Side-chain replacements in an antibody Fv directed at a Flavobacteriaceae N-acetyltransferase

Target N-acetyltransferase sequence: MSLEIKKNDFLRQFETKIEDCLIKLEYSEQAKNIFLTRFEIHKSLPAEKYQDLFIKLVLDQLAEEEHKVVPTCPKVAAFFKKHRAEYKHLLPAGITL

Starting Fv sequence: VH: QVQLVESGGGVVKPGGSLRVSCVVSGFTVGEYFMHWVRQAPGKGLEWVSSIIGETDIINYAESVKGRFTISRDNAKNSLYLQMNSLRAEDTAVYYCARQLDPRNPIFDLAPWGQGTLVTVSS VL: QAVVTQPPSVSGAPGQRVIISCTGSGSNNGGGNYVHWYQQLPGTAPKLLIYGDNNRPSGVPDRFSGSKSGTSASLAITGLQAEDEADYYCQSLLDAAQLVFGGGTKLTVL

Modelled complex:
Amino acid sequence: MSLEIKKNDFLRQFETKIEDCLIKLEYSEQAKNIFLTRFEIHKSLPAEKYQDLFIKLVLDQLAEEEHKVVPTCPKVAAFFKKHRAEYKHLLPAGITL
Amino acid sequence: QVQLVESGGGVVKPGGSLRVSCVVSGFTVGEYFMHWVRQAPGKGLEWVSSIIGETDIINYAESVKGRFTISRDNAKNSLYLQMNSLRAEDTAVYYCARQLDPRNPIFDLAPWGQGTLVTVSS
Amino acid sequence: QAVVTQPPSVSGAPGQRVIISCTGSGSNNGGGNYVHWYQQLPGTAPKLLIYGDNNRPSGVPDRFSGSKSGTSASLAITGLQAEDEADYYCQSLLDAAQLVFGGGTKLTVL
């Protein structure tokens, strides 16, 4: 299943809607570093189906844009740890998980 | 009420080891970026290390990399700095500090503890 | 390593305005665009005075203000008071999420 991810610069969040139910990941941007700070999923949506998929799509988009990523959100950090081989390269130099 | 209290400072010989601690209250150490900043006597502030709470994202100043280890114990609500292979230039007051807002992590530091003195002397 | 530079000292009379500069703080190579300012009164821990270039935490008087243009940031103190005599540090984020402090500025109130 593919989700369409919107980067909402006004609210500083990546977001998608599934049947009007919001999934969002708040960020803070400093130069080319993106800090992923807070994940929220509408309570009507099954998190086990959508959480990792959404995080993956956001990280893949940031990788294509050559950003470095600092996952300050525990749910995103857990995703990084689970998929370390694939996403380790997004971490700024000197930062380890 | 938010508080940070450092302890464990003392006198140690060059090449020795020391662990300083920061006990926090009024917040959960695992939910915030936590930082160590040091100040040599009569000198300015120098960042030492940071840890993102429960995520274990860690960074060190080049001057301490490989010698110092930052860690935390969520059960004790405490932050630690293990300092090995100590040198005279590591003599300083060691402060722990918290990020201001975990939802906007721009590395502003508030509040700070009152510090603990580490002296590396023969 | 990236360096942020402050004058070692500034002075002013009560009621005057002083400006403390912080140069190099907005470098893209440093990874950080925000500059923060700290006040350190004699014998005390630093206290956050200005964050995110120009924001005051609760409890900081509006006679303290911050600004940034390019790689240069400034802390302005108006209506100078004896209690403002302290050391002032700017701080920024470097690339790889490293923090850097300026060397500090001693403010003397005449």

The site comprised strand residues of the target, including Gln30, Phe35 and Pro71, loop residues such as Thr72 and the stretch from Pro92 to Leu97, and the helical Pro74, Ala77 and Lys81. Heavy-chain (HC) and light-chain (LC) residues were numbered sequentially along each chain. All structures and binding effects described here were computed, and none was measured. Each candidate was compared with the template, the best design up to that point.

1. Replacing HC isoleucine 57 with leucine, HC arginine 103 with lysine and LC tyrosine 34 with asparagine was predicted to destabilize the complex. Leu57 kept the packing on target Pro71, Ile95 and Leu97. Lys103 lost the salt bridge to target Glu26 while remaining near the like-charged Arg38, and Asn34 only grazed target Gln30, against which tyrosine had rested. These effects could not be separated.

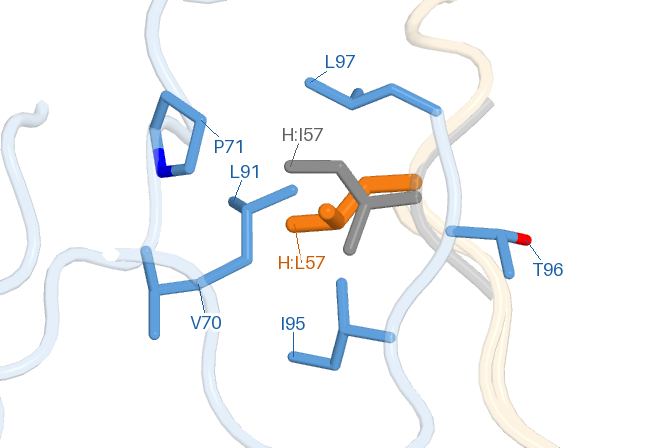
HC isoleucine 57 to leucine beside target Pro71, Ile95 and Leu97, with the old side chain gray, the new one orange and target residues blue. The close-ups each come from a single predicted structure, whose polar contacts are dashed; the text goes by what most predictions agree on, which may be fewer bonds.

2. With LC leucine 93 changed to tryptophan, the Fv was predicted to bind far worse. Leucine had lain against target Gln30 from CDR-L3, whereas this candidate could not be placed reliably on the target. The indole may have been too bulky.

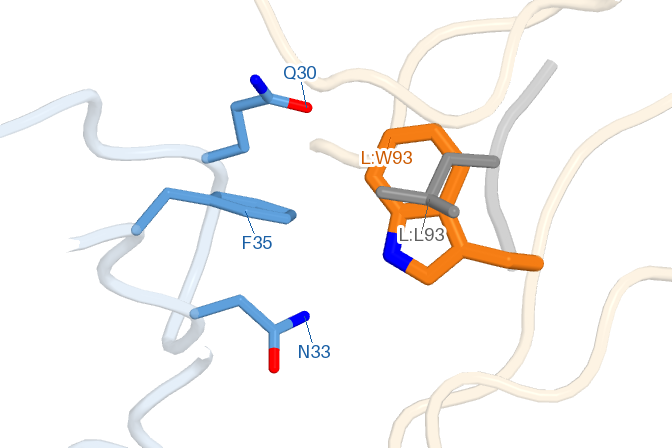
LC leucine 93 to tryptophan, with target Gln30, Asn33 and Phe35.

3. The combination of HC asparagine 104 to leucine, LC leucine 93 to phenylalanine and LC aspartate 95 to serine was predicted to destabilize the complex severely. No dependable binding arrangement emerged. Leucine could not supply the side-chain hydrogen bonding of Asn104, which had engaged target Arg12 and Ser28, and LC position 93 again carried a ring. Asp95 had only brushed target Asn33, but no replacement could be singled out.

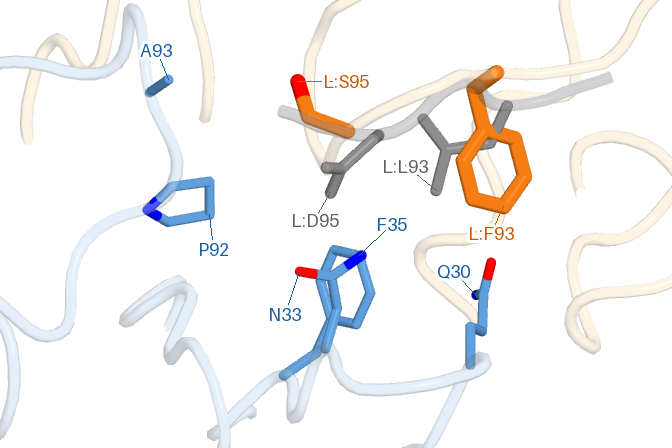
LC leucine 93 to phenylalanine and aspartate 95 to serine, with target Gln30, Asn33 and Phe35.

4. LC leucine 94 to serine gave a candidate predicted to bind better, and it became the template. Leucine had made no persistent target contact, while serine formed a backbone hydrogen bond to target Asn33. HC Thr55 gained packing on target Cys73 and Pro74, although HC Ile57 left target Ile95. Because the new bond used the main chain, the smaller residue probably helped by letting CDR-L3 settle differently.

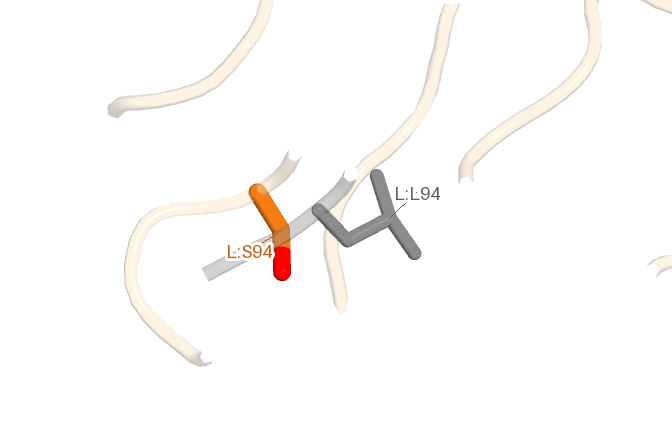
LC leucine 94 to serine, with no target residue near enough to be drawn.

5. Enlarging HC phenylalanine 107 to tryptophan was predicted to destabilize the complex greatly. Both rings packed on target Phe35 from CDR-H3. LC Asn33 gained a hydrogen bond to the backbone of target Ala31, but HC Asn104 lost its bond to target Arg12 and HC Thr55 left Cys73. The larger ring may have displaced neighbouring loops.

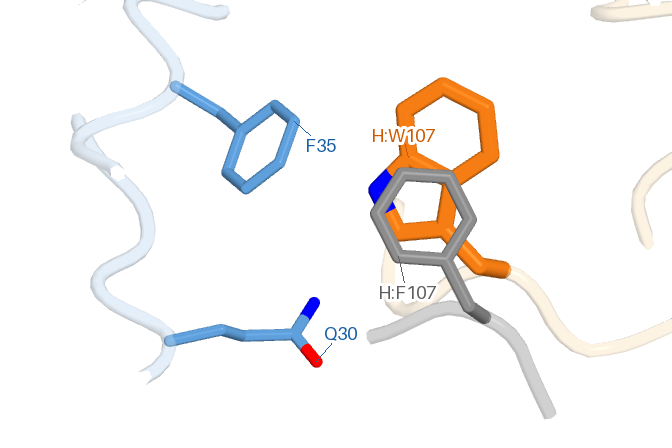
HC phenylalanine 107 to tryptophan, with target Gln30 and Phe35.

6. The candidate carrying LC leucine 93 to glutamine was predicted to bind worse. In this template leucine packed on target Gln30 and Phe35, and glutamine exchanged both contacts for a hydrogen bond to Gln30, whose other partners rearranged. Together with the aromatic replacements, this suggested a preference for a nonpolar side chain of moderate size.

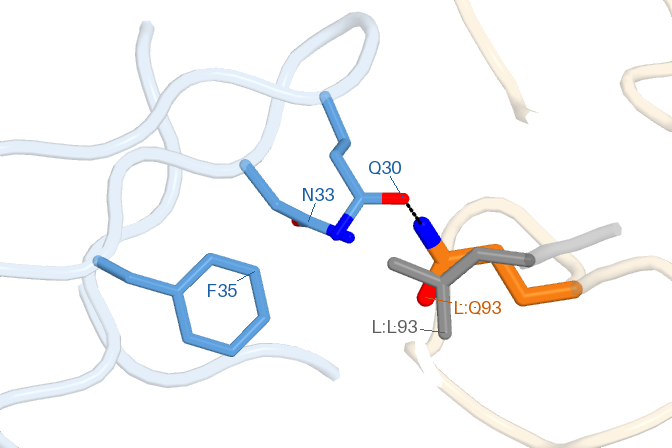
LC leucine 93 to glutamine, with target Gln30, Asn33 and Phe35.

7. Changing HC phenylalanine 33 to methionine was predicted to destabilize the complex. The CDR-H1 ring had rested on target Thr72, while methionine found no lasting partner. The HC Arg103 salt bridge and the HC Asn104 bond to target Arg12 also disappeared. A flexible chain was apparently a poor substitute for a flat, rigid surface.

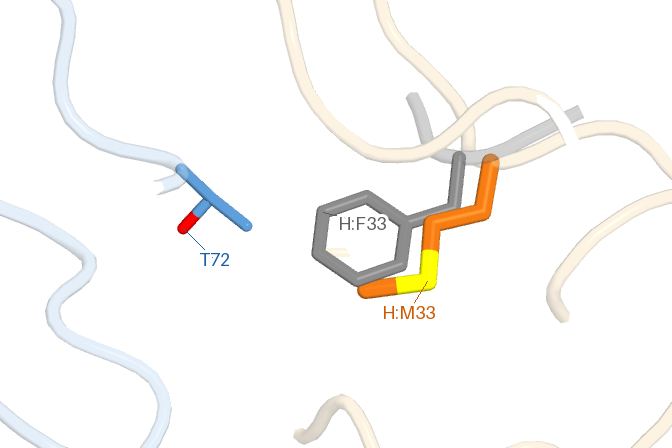
HC phenylalanine 33 to methionine, with target Thr72.

8. LC alanine 97 to valine was predicted to stabilize the complex and was carried forward. Alanine had reached only target Pro92, whereas valine also packed on Phe35 and Ile95. HC Ile57 regained target Ile95 but left Val70, and HC Ile58 lost its backbone bond to target Thr96. The added methyl groups plausibly filled a hydrophobic gap between the target's strand and terminal loop.

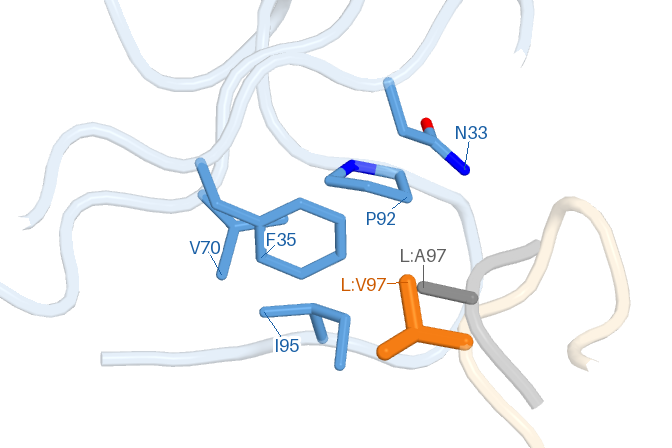
LC alanine 97 to valine, with target Phe35, Pro92 and Ile95.

9. After LC alanine 96 to asparagine, predicted binding was essentially unchanged, and the template was retained. Alanine had skimmed target Ala93 and Ile95, and asparagine skimmed Pro92 and Ala93, consistent with a peripheral position.

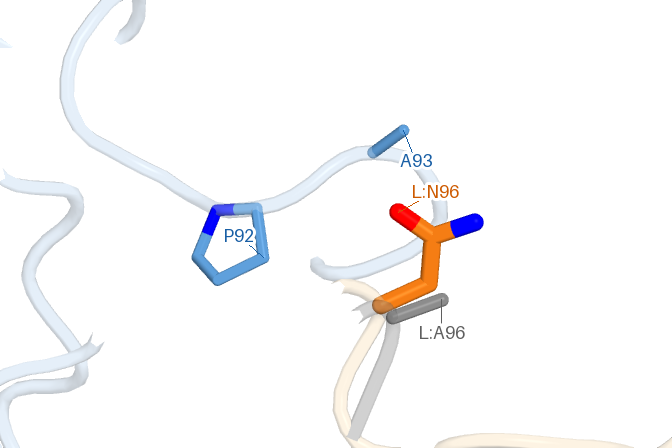
LC alanine 96 to asparagine, with target Pro92 and Ala93.

10. Shortening LC asparagine 33 to serine produced a candidate predicted to bind worse. Asparagine in CDR-L1 had lightly touched target Gln30 and Ala31, and serine kept only the latter. LC Leu93 also lost its packing on target Phe35, so the cost may have been indirect.

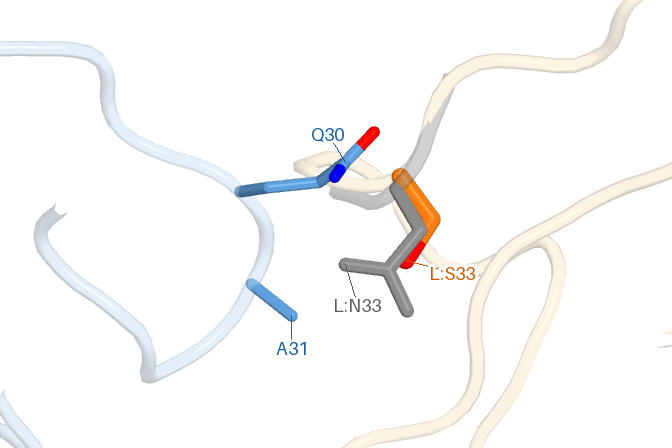
LC asparagine 33 to serine, with target Gln30 and Ala31.

11. Together, HC isoleucine 52 to aspartate, HC glutamate 54 to leucine and LC asparagine 33 to serine were predicted to stabilize the complex, and all three entered the template. Asp52 largely gave up the packing of isoleucine on target Thr72, which HC Ile57 now reached. Leu54 lay on target Pro74 as glutamate had, offering the proline ring a nonpolar partner. HC Thr55 and Ile58 regained backbone bonds to target Lys81 and Thr96, respectively, while HC Arg103 lost its salt bridge. Since the serine alone had been unfavorable, the gain probably arose in CDR-H2, though neither replacement there was isolated.

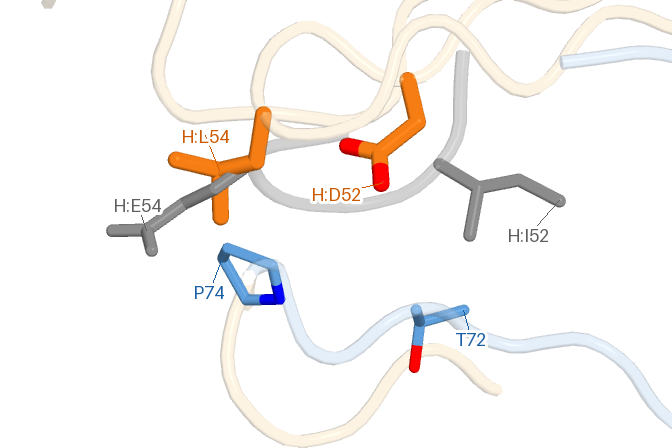
HC glutamate 54 to leucine and isoleucine 52 to aspartate, with target Thr72 and Pro74.

12. With LC serine 33 changed to tyrosine, the Fv was predicted to bind worse. Where serine had scarcely met target Ala31, tyrosine packed on Gln30 and Ala31 and hydrogen-bonded to target Asn33. However, HC Thr55 lost its bond to target Lys81, and HC Pro105 lost its hold on target Gln30 and Thr72. The local gains may have shifted the heavy chain.

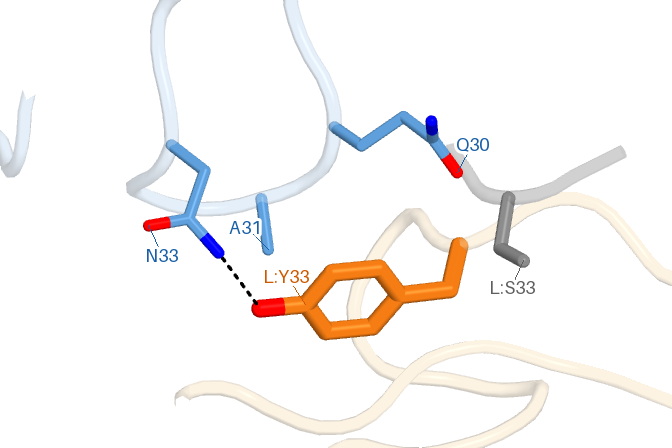
LC serine 33 to tyrosine, with target Gln30, Ala31 and Asn33.

13. For HC phenylalanine 107 to isoleucine, a large destabilization of the complex was predicted. Isoleucine hardly reached target Phe35, and HC Thr55 and Pro105 lost contact with target Lys81 and Thr72, respectively. As tryptophan had also fared badly, the position seemed to require both the size and the shape of a phenyl ring.

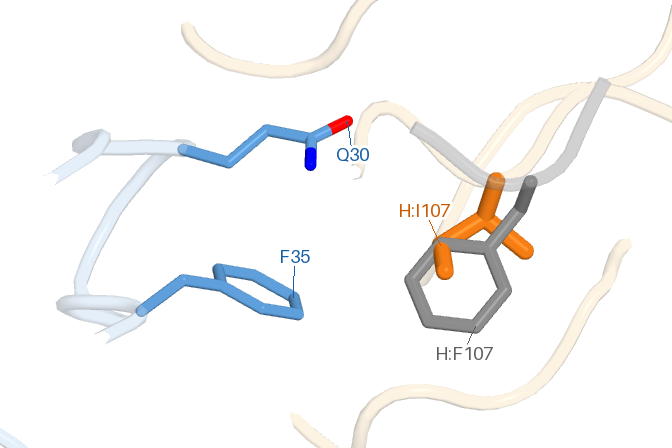
HC phenylalanine 107 to isoleucine, with target Gln30 and Phe35.

14. HC aspartate 52 to tyrosine yielded a candidate predicted to bind much worse. Tyrosine packed on target Thr72, which aspartate had only grazed, but HC Pro105 lost that same residue and HC Thr55 lost its bond to target Lys81. The ring probably crowded a threonine already surrounded by heavy-chain residues.

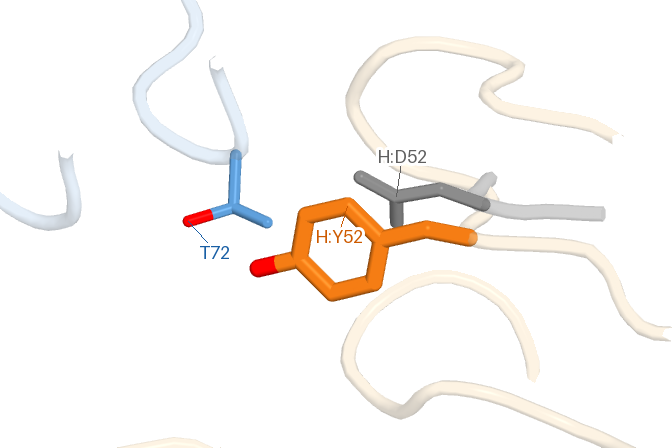
HC aspartate 52 to tyrosine, with target Thr72.

15. Combining HC leucine 54 to glutamate, HC aspartate 108 to serine and LC valine 97 to alanine was predicted to destabilize the complex. Glu54 still lay on target Pro74, and neither residue at HC position 108 held a stable target contact. Ala97 kept target Pro92 but lost Phe35 and Ile95. This agreed with the earlier benefit of valine, although the other replacements may have contributed.

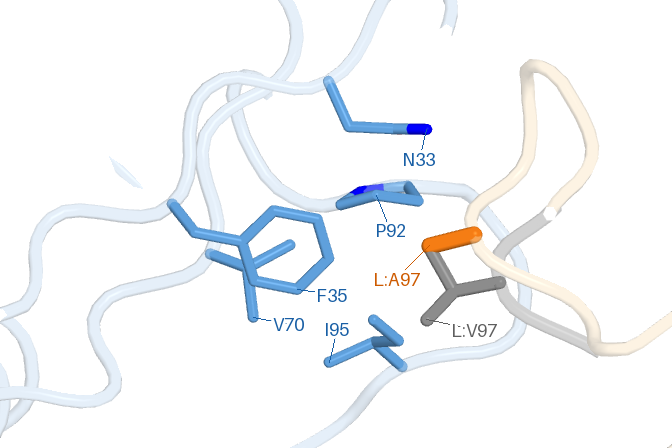
LC valine 97 to alanine, with target Phe35, Pro92 and Ile95.

16. When HC isoleucine 57 became asparagine, the candidate was predicted to bind far worse. Isoleucine had packed on target Pro71, Thr72, Ile95 and Leu97. Asparagine retained the last two and hydrogen-bonded to the Pro71 backbone, while HC Thr55, Pro105 and Ile106 lost contacts. That bond seemingly could not repay the burial of an amide in a largely hydrophobic patch.

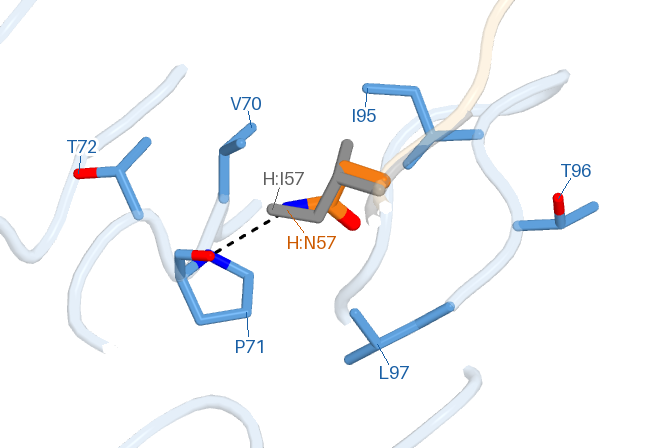
HC isoleucine 57 to asparagine, with target Pro71, Thr72, Ile95 and Leu97.

17. Trimming HC isoleucine 57 to valine was predicted to destabilize the complex. Valine preserved packing on target Pro71, Ile95 and Leu97 but fell short of Thr72. HC Pro105 lost target Gln30 and Thr72, although the HC Arg103 salt bridge returned. The penalty was smaller than with asparagine, suggesting that hydrophobicity mattered most and reach also counted.

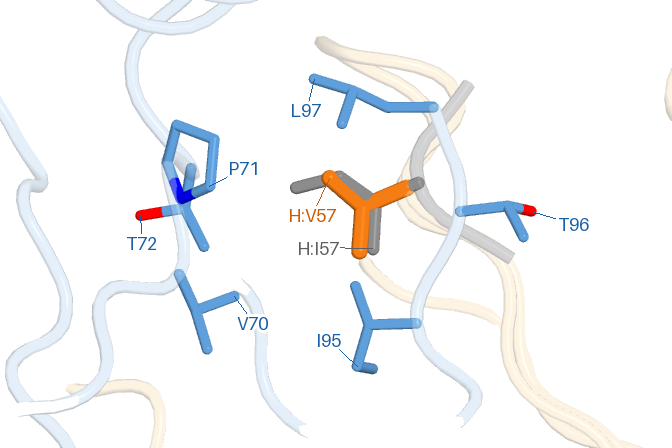
HC isoleucine 57 to valine, with target Pro71, Thr72, Ile95 and Leu97.

Candidate 11 was the best design overall and was predicted to bind far better than the starting Fv, with a confidently modelled interface. It carried HC Asp52 and Leu54 together with LC Ser33, Ser94 and Val97.

Final Fv sequence: VH: QVQLVESGGGVVKPGGSLRVSCVVSGFTVGEYFMHWVRQAPGKGLEWVSSIDGLTDIINYAESVKGRFTISRDNAKNSLYLQMNSLRAEDTAVYYCARQLDPRNPIFDLAPWGQGTLVTVSS VL: QAVVTQPPSVSGAPGQRVIISCTGSGSNNGGGSYVHWYQQLPGTAPKLLIYGDNNRPSGVPDRFSGSKSGTSASLAITGLQAEDEADYYCQSLSDAVQLVFGGGTKLTVL

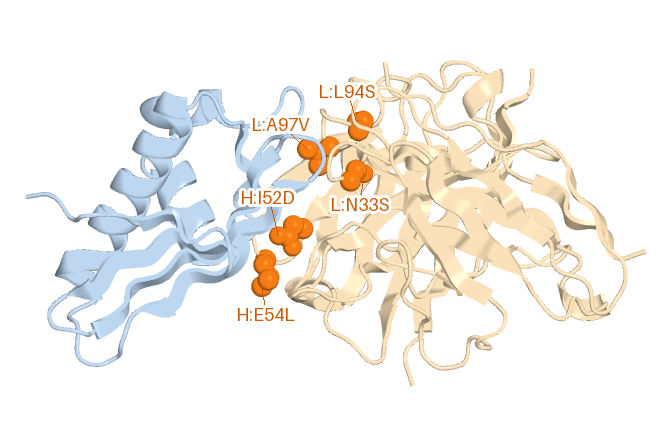
The whole final complex, with the target pale blue, the Fv pale orange and side chains differing from the start as orange spheres.

The predictions favored closely fitted nonpolar side chains at the main contacts. These were phenylalanine at HC 107 against target Phe35, phenylalanine at HC 33 against target Thr72, and isoleucine at HC 57 across target Pro71, Thr72, Ile95 and Leu97. In CDR-L3 they favored leucine at LC 93 against target Gln30, valine at LC 97 among target Phe35, Pro92 and Ile95, and the small serine at LC 94. HC Asp52 and Leu54 were supported only jointly, and backbone hydrogen bonds to target Gln30, Asn33, Lys81 and Thr96 completed the modelled interface.

The predictions disfavored bulky aromatics at HC 52, LC 33 and LC 93, amide side chains at HC 57 and LC 93, and either a larger or a smaller residue at HC 107. Added contacts or hydrogen bonds generally did not help when they came at the expense of the existing packing.